# Fitting a nanobody to a VOC family protein

The surface this nanobody covers is built mostly from β-strands and the loops beside them, and it mixes histidines, charged side chains and hydrophobic patches. It belongs to a VOC family protein from Gammaproteobacteria.

Target sequence: MKAGIHYAFHHFGIPLQDGTPEGSFSEKAGMYTADNPGKFRVQWHRFTHDSPLHPLLKTVPHVAFKVNSLSAAIEGEEIILGPYEPIDGYRVAVINDAGVPIELIENDIVR

Starting nanobody: QVQLQESGGGLVQAGGSLRLSCAASGTISILDEMGWYRQAPGKEREFVATIDTDGYTSYADSVKGRFTISRDNAKNTVYLQMNSLKPEDTAVYYCAVINLWSSIGGRVNIYWGQGTQVTVSS

Modelled complex:
């Protein structure tokens, strides 16, 4: 018997191939994320030439969902990033769903 | 940089109600969440509730149906309405902002308030 997995829309991540890298830089990901002062849940990403991220993340827009259980949500999926915890209690993974990168977020910050 | 100021804590009898407030100063993006956490004496800090800028909420099972989180986006203020309070709700309640810079890049920060004491007497 398996409890249902719940998915709540969080944001789109849009990979950009040109223009000047701007915004928050992640050295580990080789990725810049532009500031978003607007009202829509979108992040824009630009990548260094040596970014270690999976090619799908650098070429295909991804959609992110909050989930009630990351371990359940990734079971049986093709994982292309993570799972990992950027900070304690915030867990992230990206899966490949038929060529679409799906980011999954479990936010259980309890400390 | 975000700074948080909680208010509304106090002493209340079991079955009573309190409303906590938390005002954020600084920049809150559309992707950030605000929430409440608590720490009882001798225990680790635990999640209570979060709310995003669209009003989407999440609650710990222990408070579901009794606590309601809400926010005023114009004031960058989050509220926690606590009803049917029990002695086990006694804790320091902390406001938090989860600042999402880049989740797939591993750039997430959390900012904490100083906390406000809630004491529920039997």

Nothing here rests on binding measurements: every structure and every effect is predicted. Residues are numbered sequentially along each chain, not by an antibody scheme. Each step makes substitutions in the reference, the best design so far, and is compared with it.

## CDR3 and the charged rim

Step 1 is I98N/S102G, both in CDR3, and its affinity is estimated to be far below that of the starting design. Originally, I98 rests against target Y90 and I109, and S102 hydrogen bonds to target T33. Losing both a hydrophobic side chain and a hydroxyl could undermine the loop, but the variant's position on the target is too uncertain to say.

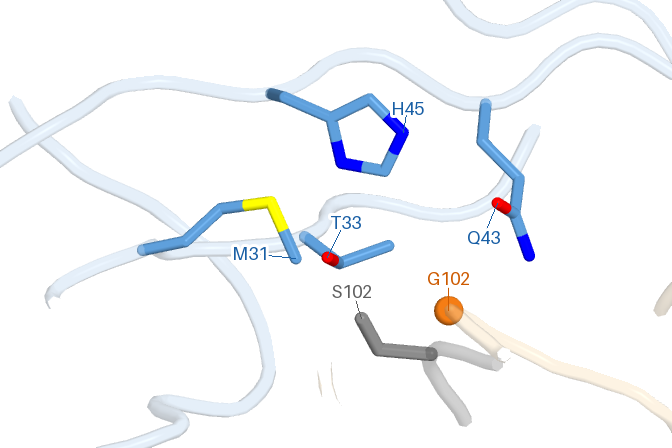
S102G near target M31, T33, Q43 and H45, with the old side chain in gray, the new one in orange and target residues in blue. Here and below, any dashes link polar atoms that lie close in one sampled model; only those that persist from model to model count as bonds in the text.

Step 2 pairs I30R in CDR1 with D54S in CDR2, and the predicted interaction suffers. R30 forms a salt bridge with target D35, but target R41 loses the backbone hydrogen bond from position 30, the salt bridge from D54 and the packing of binder L31. One new charge pair probably cannot repay all that.

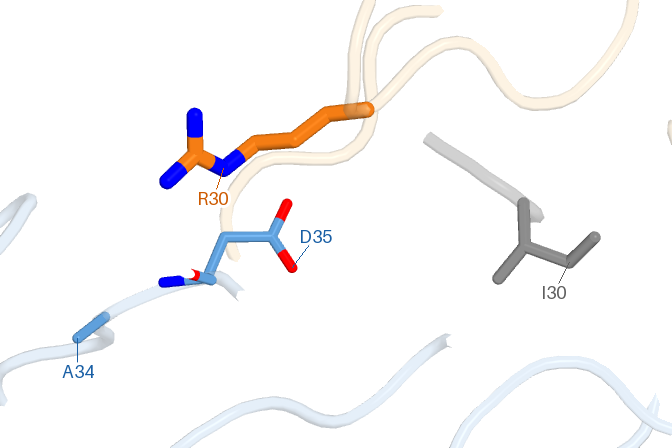
I30R near target A34 and D35, with the old binder laid onto the new pose.

In step 3, the CDR3 variant W101I is modelled to engage the target more strongly, and it becomes the reference. Isoleucine keeps the backbone hydrogen bond to target Q43 and gives up the tryptophan's contact with target S24. Two framework contacts also disappear, so the contacts do not explain the gain.

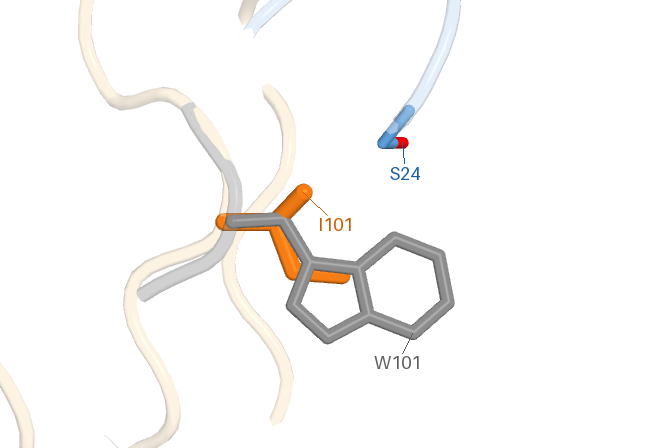
W101I beside target S24.

For step 4, G105R, the predicted result is a loss. The glycine's backbone hydrogen bond to target S26 goes. Arginine reaches target A29 and Y84, but it also brings positive charge near target K28, and repulsion or crowding may outweigh the new contacts.

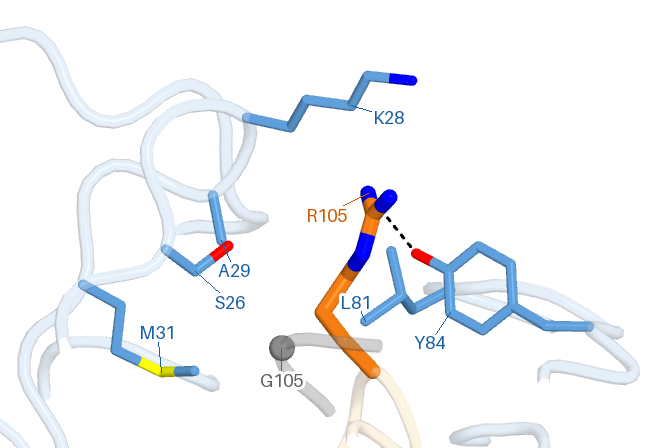
G105R among target S26, K28, A29, M31, L81 and Y84.

## The outer loops and the tyrosine patch

Step 5, S29M/T53P, has an estimated affinity close to the reference's and is not kept. In CDR1, methionine trades a hydrogen bond to target D35 for packing on D35 and N36. In CDR2, proline drops the threonine's hydrogen bond to target R41. Either those bonds matter little or the changes offset each other.

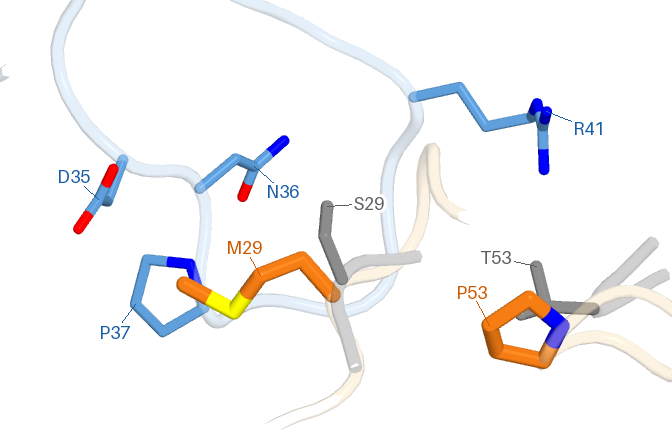
S29M/T53P near target D35, N36, P37 and R41.

With Y56W/V108I in step 6, the modelled interaction weakens. In CDR2, W56 still lies against target A8 but lacks the tyrosine's hydrogen bond to target H6. In CDR3, I108 meets the same target residues as valine did: P86, I87 and Y90. The added bulk finds no new partners, though neither substitution can be blamed alone.

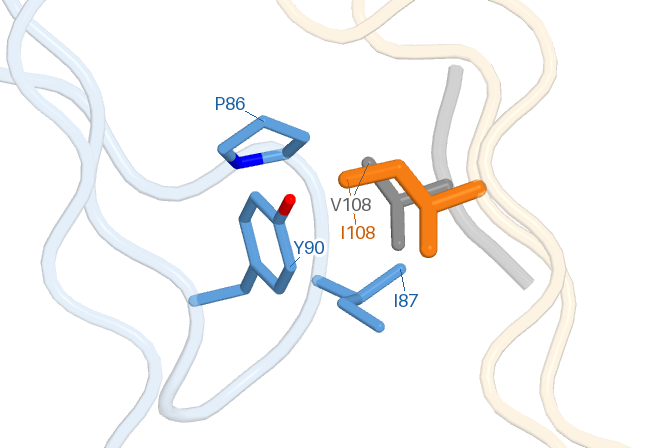
V108I against target P86, I87 and Y90.

Step 7, G106V, is predicted to hold the target far less tightly. Valine replaces a backbone hydrogen bond to target Y84 with packing, while binder I98 and I104 lose contact with target Y90 and L81. Glycine permits backbone angles that branched residues resist, so valine may distort CDR3.

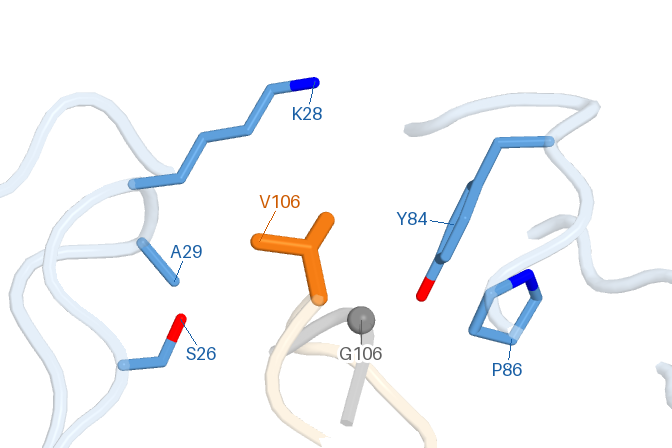
G106V near target S26, K28, A29, Y84 and P86.

The computed verdict on step 8, L100R in CDR3, is a large loss. Leucine only brushes target H10, Q43, Y90 and I105, whereas arginine settles against H10. A charge is probably costly in this partly hydrophobic space, even where the original contacts look light.

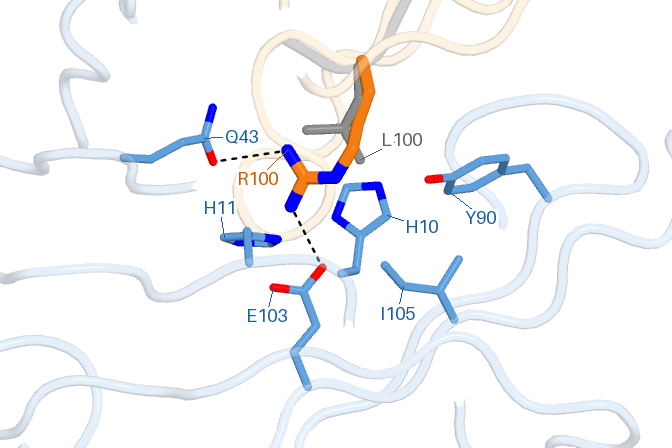
L100R among target H10, H11, Q43, Y90, E103 and I105.

Step 9, E33W/T53W, lowers the estimated affinity. In CDR1, W33 lies on target Y90 and I105 at the price of the glutamate's salt bridge to target K66. W53 merely grazes target R41. Since step 5 tolerated losing the T53 hydrogen bond, the missing salt bridge or the bulk of two tryptophans is a likelier cause.

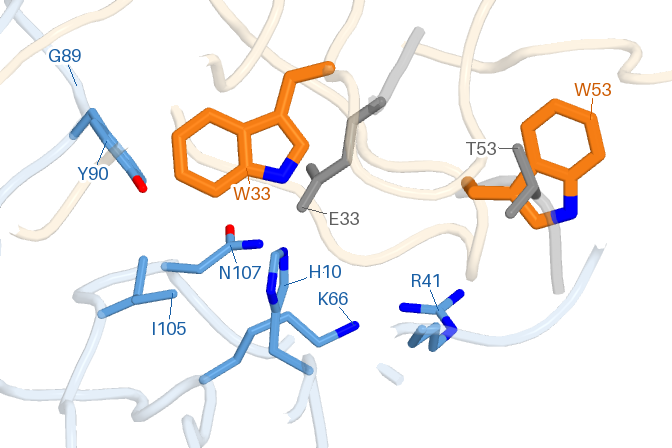
E33W/T53W near target H10, R41, K66, G89, Y90, I105 and N107.

In step 10, Y56I/I98W, the predicted interaction suffers badly. Isoleucine at 56 keeps neither of the tyrosine's contacts with target H6 and A8, and position 98 switches from target Y90 to I87. Both variants that replace I98 fare very poorly, which suggests isoleucine suits the site, although each carries a second substitution.

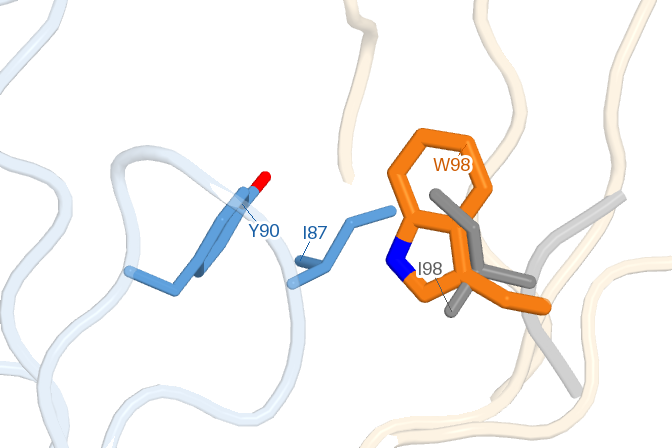
I98W near target I87 and Y90, with the old binder laid onto the new pose.

## Around the tip of CDR3

Step 11, S103A/G105S, is modelled to engage the target less strongly. Alanine lacks the hydroxyl that bonded to target E103, though it makes backbone hydrogen bonds to target Y84 and E103. S105 retains the bond to target S26. The whole binder shifts, parting its S102 from target T33 and bringing its D32 near the like-charged target D35, which may explain the decline.

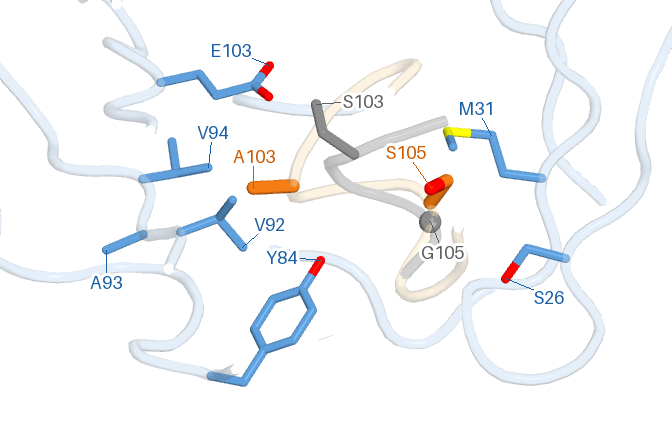
S103A/G105S among target S26, M31, Y84, V92, A93, V94 and E103.

For step 12, R107L, the prediction is essentially no change, and the reference stays. Arginine hydrogen bonds to target S24 and the backbone of F25, while leucine simply lies against target S24 and S26. Nonpolar contact seems to serve about as well here.

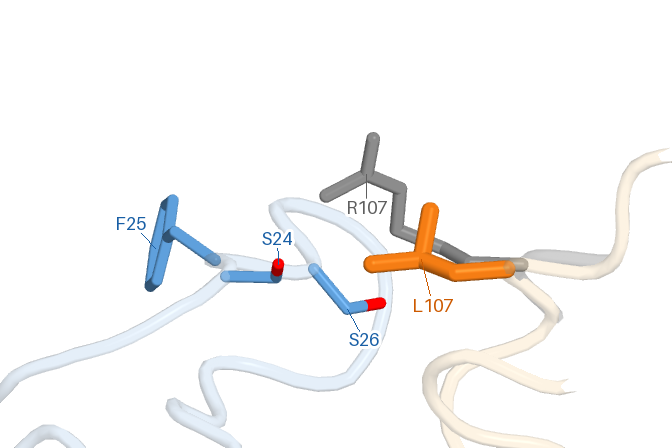
R107L beside target S24, F25 and S26.

Step 13, S102N, has a lower estimated affinity than the reference. Asparagine preserves the hydrogen bond and packing with target T33 and adds contact with target M31. The contacts give no clear reason for the loss, though a larger polar group may be harder to bury.

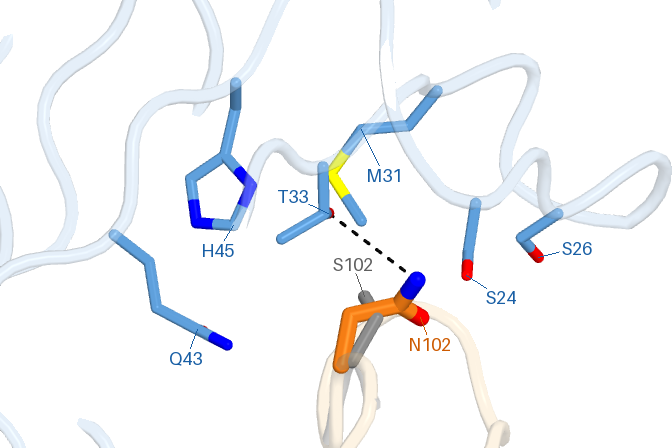
S102N among target S24, S26, M31, T33, Q43 and H45.

With S29R/S103I in step 14, the predicted interaction benefits, and both substitutions enter the reference. R29 turns a hydrogen bond to target D35 into a salt bridge. I103 gives up hydrogen bonds to target Y84 and E103 for light contact with a largely hydrophobic hollow that includes target P86, I87, V92 and I105. Binder E33 also gains a hydrogen bond to target Y90. Both substitutions make chemical sense, but their shares cannot be separated.

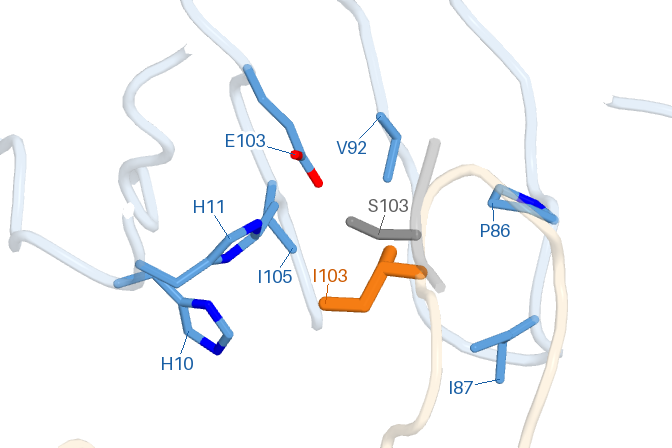
S103I among target H10, H11, P86, I87, V92, E103 and I105.

Step 15, G105A, is modelled to bind about as strongly as the reference and is not kept. The backbone hydrogen bond to target S26 gives way to faint contacts with target S26, A29, M31 and Y84. There seems to be room for a methyl group, but no reward for it.

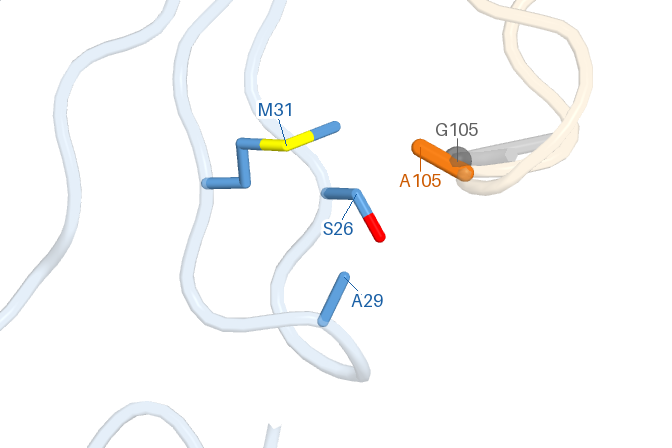
G105A near target S26, A29 and M31.

## The flanks of the site

The computed verdict on step 16, Y56W/R107L, is a gain, and this becomes the reference. Where tyrosine touched target A8 and K66, tryptophan also covers H6, V67 and N68. L107 exchanges a hydrogen bond to target S24 for packing along S24, F25 and S26. R107L alone was neutral earlier, which points toward the broad indole ring. Yet Y56W was part of a loss in step 6, so any benefit appears to depend on the other residues present.

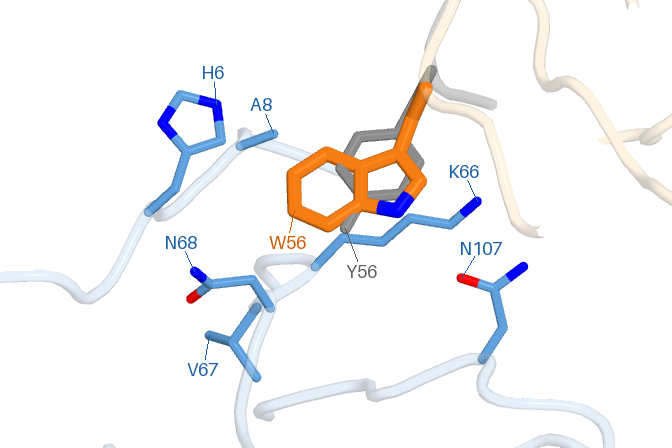
Y56W against target H6, A8, K66, V67, N68 and N107.

Step 17, L107D/V108Y, leaves the estimated affinity about level and is not adopted. Aspartate swaps the leucine's packing for a hydrogen bond to target S24, and tyrosine contacts target I87 just as valine did. Both positions appear to have some latitude.

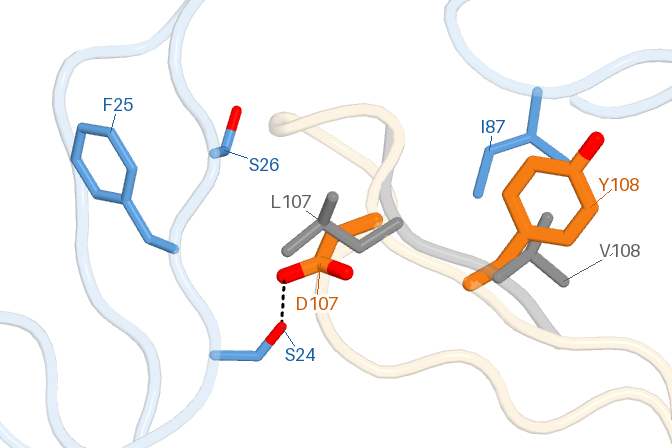
L107D/V108Y near target S24, F25, S26 and I87.

## What this target wants

The best design is the one from step 16, carrying S29R/Y56W/W101I/S103I/R107L. It is predicted to bind far better than the starting nanobody, with a confidently modelled interface.

Final nanobody: QVQLQESGGGLVQAGGSLRLSCAASGTIRILDEMGWYRQAPGKEREFVATIDTDGWTSYADSVKGRFTISRDNAKNTVYLQMNSLKPEDTAVYYCAVINLISIIGGLVNIYWGQGTQVTVSS

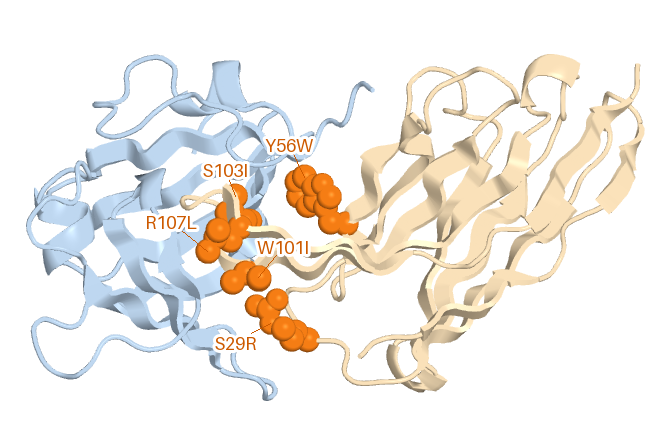
The final complex, with the target in pale blue, the binder in pale orange and side chains that differ from the start as orange spheres.

The predictions favor complementary charges around the rim: binder R29 against target D35, E33 and D52 against target K66, and D54 against target R41. Nearby, binder L31 covers target H10, H11, R41 and Q43, and a broad aromatic at 56 can spread over the patch around target A8.

In CDR3, they favor aliphatic side chains at 98, 100, 101, 103 and 104. Binder L100 meets target Y90, I103 meets target I105, and I104 lies against target M31 and L81. The loop also prefers small residues at key points: serine at 102 beside target T33, glycine or alanine at 105, and glycine at 106. Position 107 accepts either polar or nonpolar side chains.

The changes to avoid, on these predictions, are arginine at 100 or 105, valine at 106 and asparagine at 102. Replacing I98 or giving up the salt bridges at 33 and 54 also looks risky, though that evidence comes only from paired substitutions.